Interviewer: The target is the polymerase beta nucleotidyltransferase domain-containing protein from Candidatus Atribacteria bacterium RBG_16_35_8.

Target sequence: MKATAVYKKREEEILDKIVSLLKEDIKPNRILLFGSRAVGKYNPGSDFDIAVDGKKIDVRRMRELKEKLEEVLGLHKVDIIFLESVDKEFENIILRRGKILYERCT

Starting minibinder: MEEIERKIREYFGAEGYAAVAAFARRSGISREELMRLLQLLFREFLEEGDEDDATEAMRIFYRVAREQ

Predicted structure:
């Protein structure tokens, strides 16, 4: 197995864990990957930049969520933003260039 | 401010958030000044058609806004 294929499989496993935790704690409409990983310009150690289309949670709940994420991510770091909290130009870029990791079926 | 902006742009290709934050502290600019500079850089990158660096500028902006 080539090194690139190993890194991609590990990335997918990490993303699955992130999605599972966010679905449980936030119950969002969508979860998107953005930043360097979304456009394929990343190192194995790059952050996971996650955008959430859903109701923003308070500081205490976010702290608890980050603790859960750290337990499953090891040395990887995750950065979470809520689309309702960013300006429209940035939101539009995330929606155009990001990858949808999860979208609620309705 | 142009000299600080130029040095910060150098970090976008290599070092990311930690390097930008450390440079801001060494340069003596405030958290508020850094946030305004990142918004300016966002606009400049968009005008240049560089959406990747525009995204990085705003990623750093929101991270700075959240941290103590």

Designer: All structures and binding effects here are computed estimates, untested by experiment.

Interviewer: The first design makes E51->Y and R63->S in the binder. E51 forms salt bridges with target R96 and R97, and R63 with target D47. What happens?

Designer: It ranks worse than the start. Y51 rests against target R97, and S63 only grazes target D79. Neutral side chains cannot keep those salt bridges, which probably explains the drop, though either substitution could be responsible.

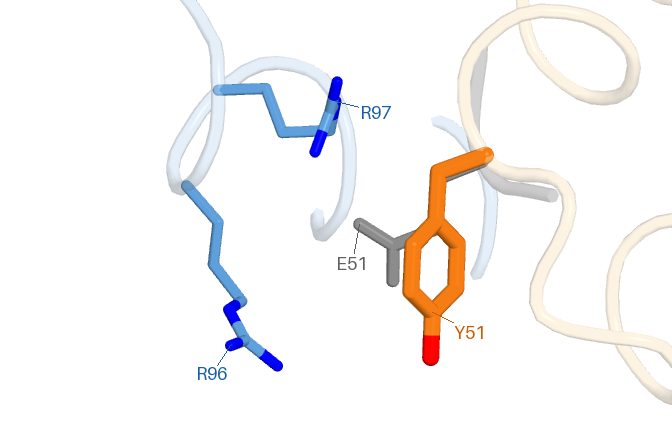
E51->Y beside target R96 and R97, with the old side chain gray, the new one orange and target residues blue. Throughout, dashed lines are the polar contacts of just the one model drawn; only those that persist from model to model count as bonds in the text.

Interviewer: What about R63->S with T55->S? T55 sits against target F34 and F90.

Designer: Predicted binding is weaker. S55 only brushes target F34, F90 and I93, and the salt bridge at 63 is again missing. Threonine's methyl group may help fill this hydrophobic patch, but its effect is not isolated.

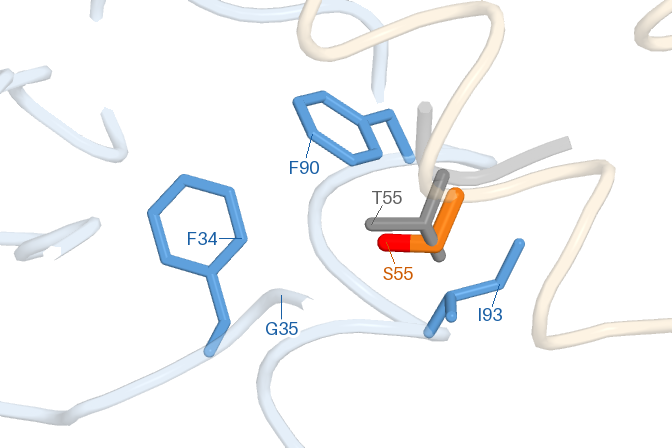
T55->S near target F34, G35, F90 and I93.

Interviewer: Next come D53->N and R59->K. D53 has no stable target contact, while R59 pairs with target D47 and D49.

Designer: This scores above the start and becomes the current lead. K59 keeps the bridge to target D49, loses the one to D47 and lies against F34. Binder F42 loses contact with target F90, and N53 makes no lasting contact. Lysine may better suit a spot bordered by an acid and an aromatic ring, although removing the charge at 53 could also contribute.

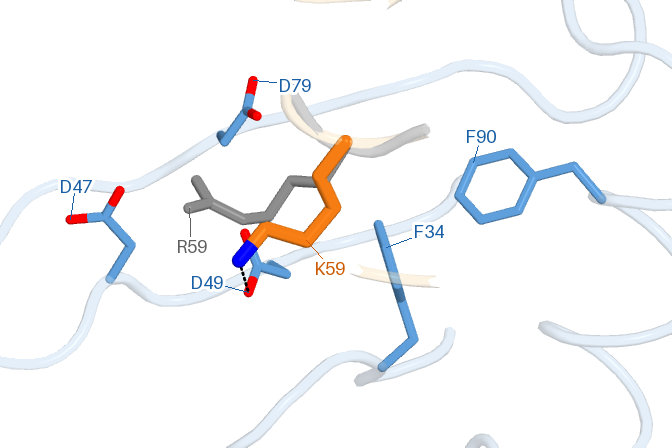
R59->K among target F34, D47, D49, D79 and F90.

Interviewer: And F23->E, at a helix 2 position that doesn't engage the target?

Designer: Predicted affinity is essentially unchanged, so the current lead stays. E23 also stays clear of the target, and a new contact between binder L46 and target E89 brings no evident gain.

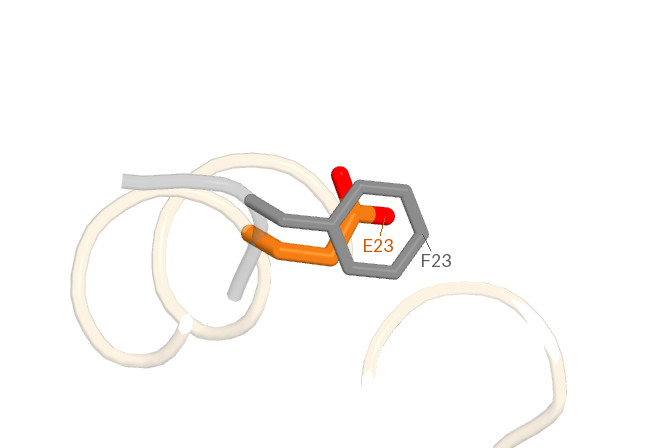
F23->E, with no target residue close enough to draw.

Interviewer: Take F42->M, D52->Y and R63->I together. F42 lies against target E89 and I93, D52 pairs with target K41 and R97, and R63 now just skims target D47 and D79.

Designer: The design ranks far worse. Its placement on the target is too uncertain to read contacts from. Losing both an aromatic packing surface and an acid between basic residues is a plausible cause.

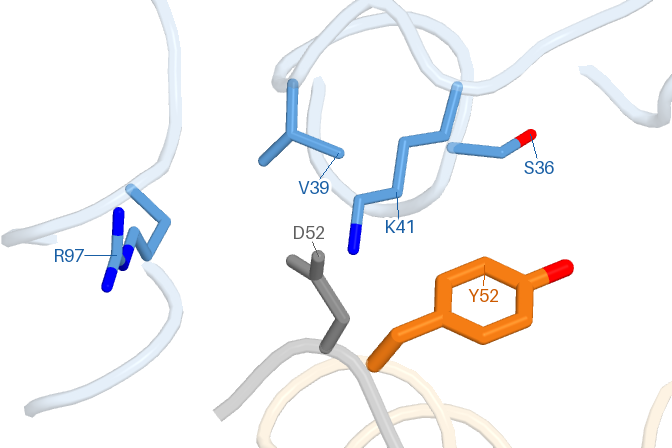
D52->Y near target S36, V39, K41 and R97.

Interviewer: How about R43->L and Y62->D? R43 pairs with target E89. Y62 covers target V86 and F90 and hydrogen bonds to the backbone of D87.

Designer: Predicted binding is much weaker, and no reliable bound arrangement emerges. Leucine cannot form the salt bridge, and aspartate would put a small, charged group on a hydrophobic surface near target D87. Either could be costly.

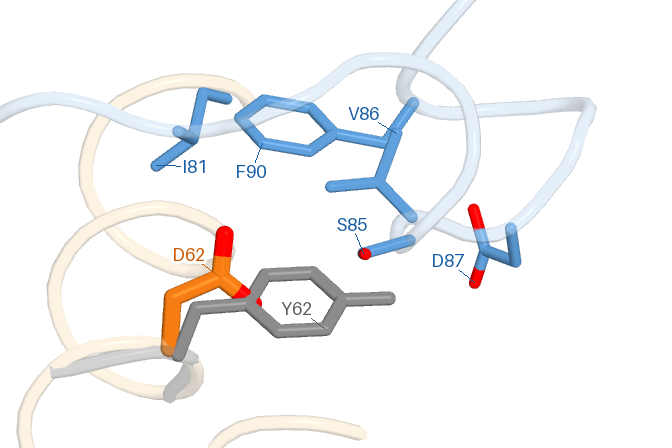
Y62->D, laid onto the earlier design's pose, with target I81, S85, V86, D87 and F90.

Interviewer: Consider M58->W and K59->F. M58 touches target F90, and K59 contacts target F34 and pairs with D49.

Designer: It scores far below the current lead, with no trustworthy binding position. I suspect two bulky rings crowd this surface, and phenylalanine would leave target D49 without its charged partner.

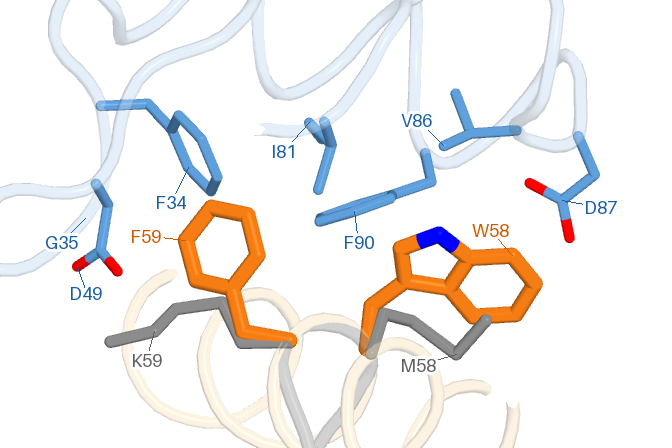
K59->F and M58->W, laid onto the earlier design's pose, with target F34, G35, D49, I81, V86, D87 and F90.

Interviewer: What does Q39->Y do? Q39 is on helix 3 and has no lasting target contact.

Designer: Predicted affinity is higher, and this becomes the current lead. Y39 hydrogen bonds to target D87, probably because tyrosine holds its hydroxyl farther out than glutamine reaches. Binder F42 also shifts from target I93 to F90, and binder R63 pairs with target D79. The gain belongs to this substitution, though perhaps not solely to its hydrogen bond.

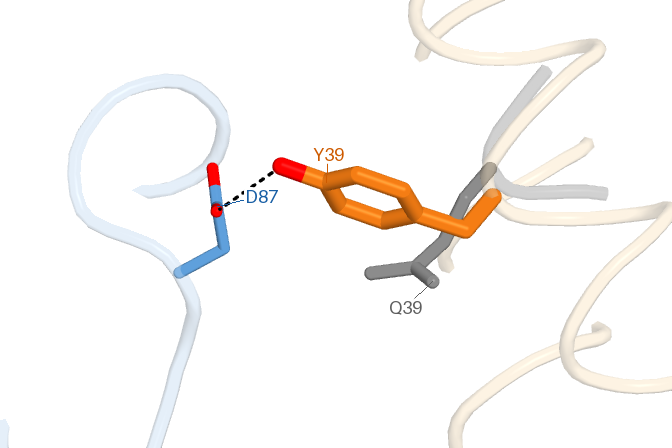
Q39->Y beside target D87.

Interviewer: Now E51->P and D52->P, in helix 4. E51 pairs with target R96 and R97, and D52 with target K41 and R97.

Designer: That is far inferior by the score. P51 still leans on target R97 and P52 hardly reaches it, but the salt bridges are gone. The basic patch probably needs acidic partners, and consecutive prolines may also distort the helix.

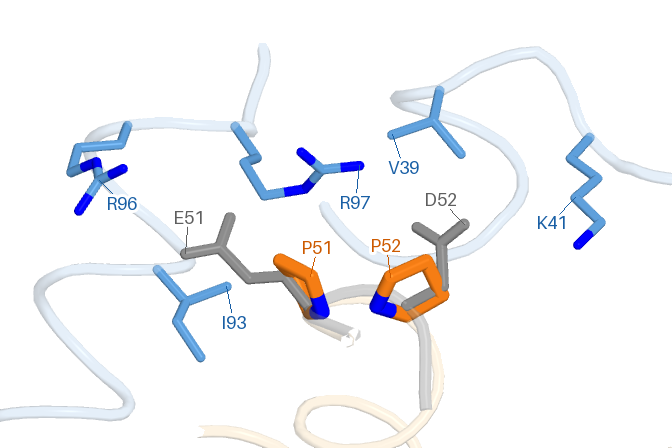
E51->P and D52->P near target V39, K41, I93, R96 and R97.

Interviewer: And R43->H with E51->Q? The old residues form salt bridges, R43 with target E89 and E51 with target R96 and R97.

Designer: The pair ranks much worse. H43 hydrogen bonds to target E89, while Q51 hydrogen bonds to target R96 and rests on R97. Binder F42 regains target I93, and binder T55 loses target F90. Hydrogen bonds appear to be poor replacements for charge pairing here, though I cannot divide the loss between the sites.

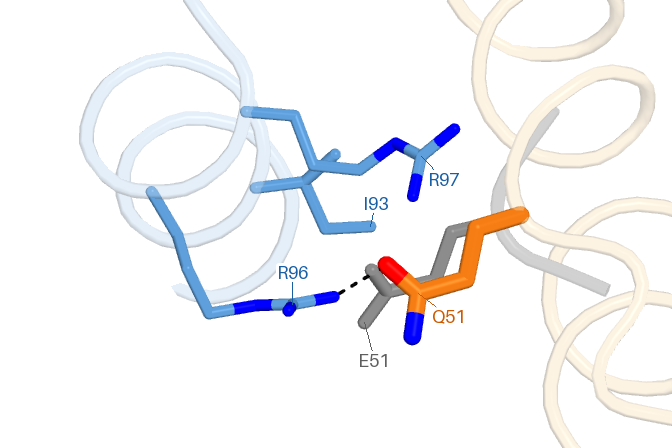
E51->Q with target I93, R96 and R97.

Interviewer: What of R31->K and L40->I, both on helix 3 and neither in steady contact with the target?

Designer: The design scores level with the current lead and is not kept. Neither new residue engages the target, and both preserve the original chemistry, which likely explains the tolerance.

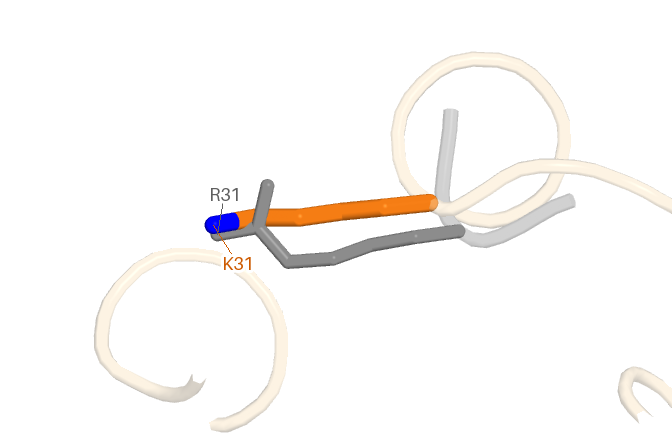
R31->K, with no target residue within drawing range.

Interviewer: Then E2->S, Y17->N and E44->V. None of the old residues holds a target contact.

Designer: Predicted binding is about the same, so the current lead stands. N17 grazes target D47, apparently too lightly to matter, and S2 and V44 remain off the interface.

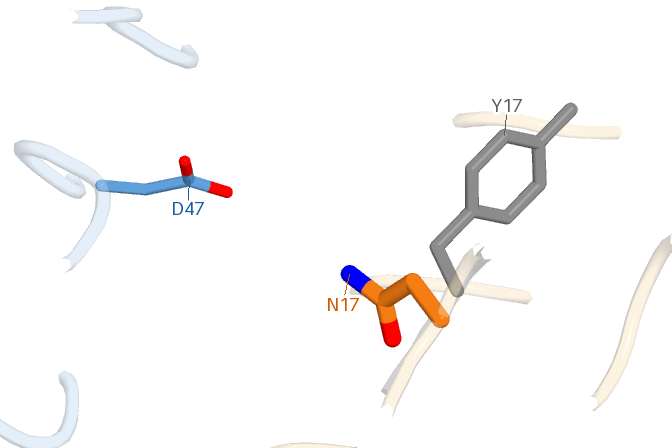
Y17->N near target D47.

Interviewer: How do A21->D and S27->R on helix 2 fare with L38->M on helix 3? These also lack stable target contacts.

Designer: The design is superior by the score, and all three carry forward in the current lead. None of the new residues engages the target, so contacts don't explain the gain. An effect on the binder's own fold is possible.

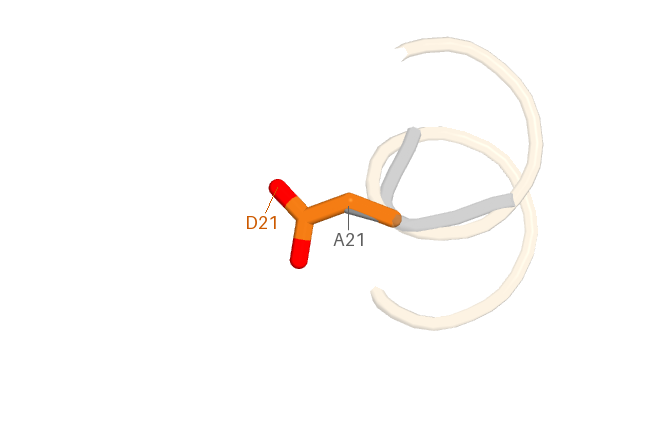
A21->D, with no target residue near enough to show.

Interviewer: What about R43->E alone, replacing the partner of target E89?

Designer: Predicted affinity is lower. E43 makes no stable target contact, and binder L46 loses the contact it has with target E89 in the current lead. Glutamate would tend to repel that acid. This isolates position 43 and suggests that positive charge helps there, consistent with the leucine and histidine designs.

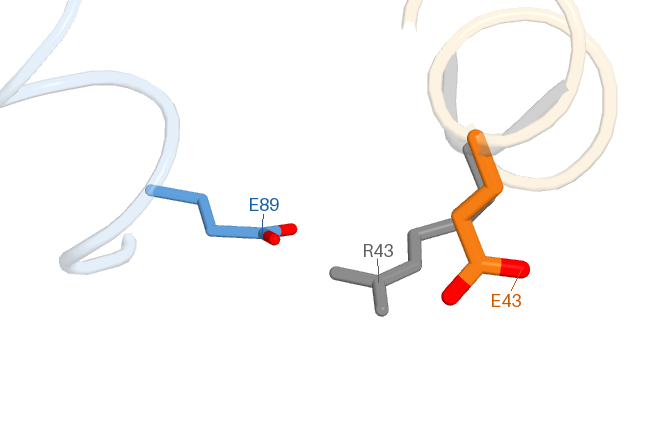
R43->E beside target E89.

Interviewer: Take L46->E, E51->S and M58->L. L46 sits against target E89 and I93, E51 pairs with target R96 and R97, and M58 touches target F90.

Designer: It falls far below the current lead by the score. E46 brings negative charge close to target E89, S51 touches target R97 without a salt bridge, and L58 still meets target F90. Binder Y62 gains a hydrogen bond to target D87 as Y39 loses its own, and binder F42 and T55 both leave target F90. Repulsion, lost charge pairing and looser packing probably add up.

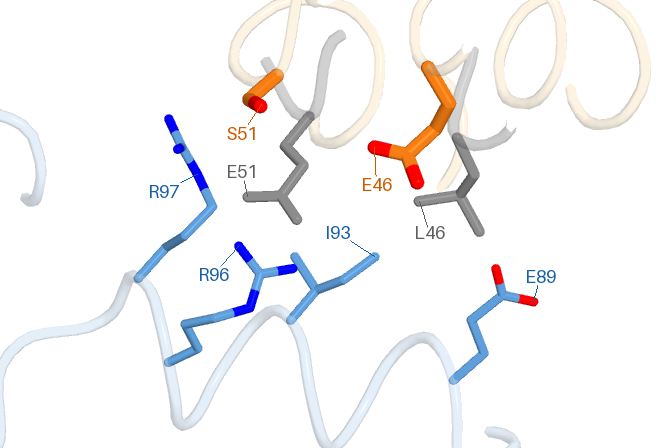
E51->S and L46->E with target E89, I93, R96 and R97.

Interviewer: And E15->Y, L34->I and R66->A? Only R66 has a steady contact, a salt bridge with target D79.

Designer: This ranks worse. None of the new residues engages the target, and binder E51 takes over from L46 against target I93. The missing salt bridge is the most direct explanation, although the other substitutions may contribute.

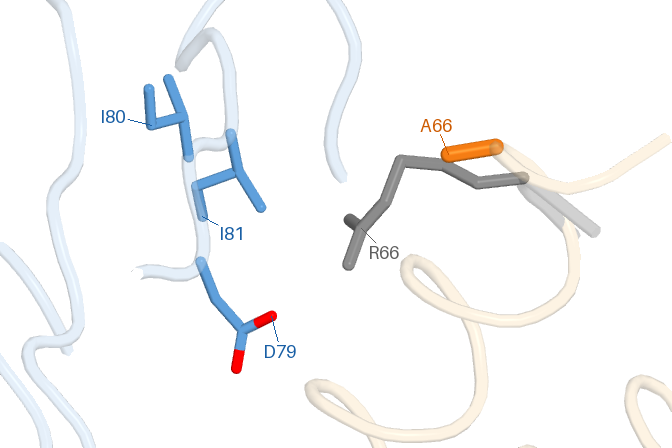
R66->A near target D79, I80 and I81.

Interviewer: What happens with E33->G, at a helix 3 position that doesn't hold on to the target?

Designer: Predicted affinity holds steady, and the current lead is unchanged. G33 makes no target contact either. Glycine often destabilizes helices, but no penalty is apparent here.

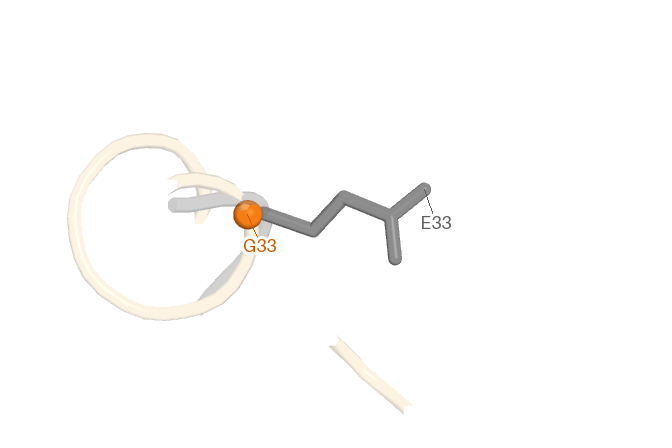
E33->G, with no target residue close enough to appear.

Interviewer: How about I29->A, in a loop, with E44->V? Neither old residue has a lasting target contact.

Designer: Predicted binding is weaker. Both new residues stay off the interface, while contact with target I93 passes from binder L46 to E51. E44->V was tolerated in an earlier combination, so I tentatively suspect that I29 supports the binder's own packing. The contacts don't settle it.

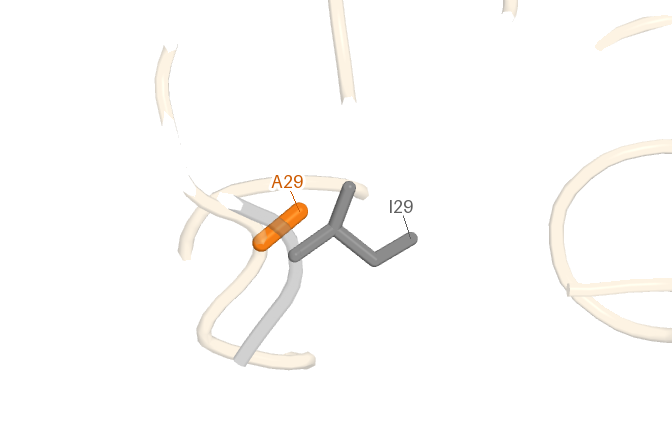
I29->A, with no target residue in drawing range.

Interviewer: And Y11->F, on helix 1, where the tyrosine makes no steady target contact?

Designer: It ranks about even with the current lead and is not adopted. F11 is likewise off the interface, so the hydroxyl seems dispensable.

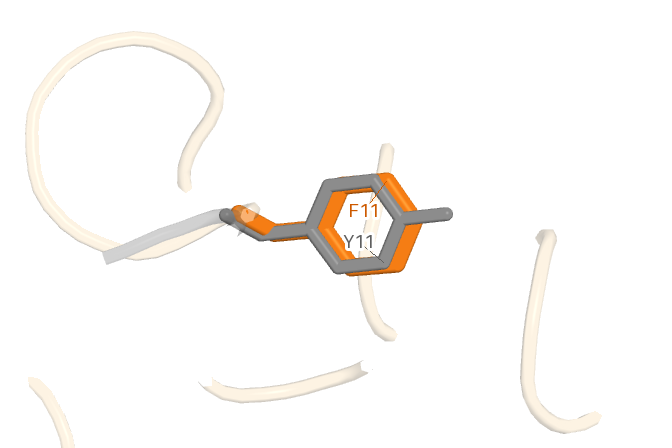
Y11->F, with no target residue near enough to draw.

Interviewer: Which design comes out best overall?

Designer: The one carrying A21->D, S27->R, L38->M, Q39->Y, D53->N and R59->K. It ranks far better than the start, and its interface is predicted with confidence.

Final sequence: MEEIERKIREYFGAEGYAAVDAFARRRGISREELMRLMYLLFREFLEEGDEDNATEAMKIFYRVAREQ

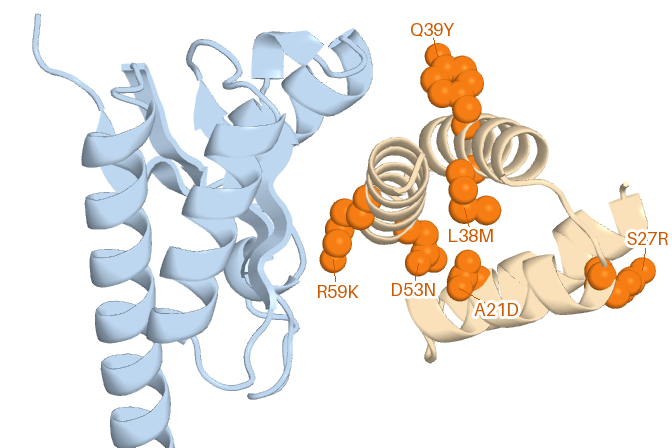
The whole final complex, with the target pale blue, the binder pale orange and side chains that differ from the start as orange spheres.

Interviewer: What does this target want from a binder?

Designer: The predictions favor a hydrophobic center flanked by matched charges, presented by helices 3 and 4. Binder F42, T55, M58 and Y62 gather around target F90, with T55 also reaching F34 and Y62 reaching V86, while binder L46 covers target I93. These positions appear to need nonpolar surface of about their present size. Tyrosines at binder 39 and 62 hydrogen bond to target D87, the latter through its backbone.

Around that center, the predictions favor acids at binder 51 and 52, facing target K41, R96 and R97. They favor positive side chains at binder 43, 59 and 66, facing target E89, D49 and D79 respectively. Binder R63 is less certain, since its salt bridges come and go.

They disfavor neutralizing those charges, placing acids at binder 43, 46 or 62, crowding 58 and 59 with large rings, and putting prolines at 51 and 52. The evidence is cleanest for Y39 and R43, which are each isolated by a single substitution, while the other interface preferences are inferred from combinations. Positions off the interface are often tolerant, but changing them can still move predicted affinity either way.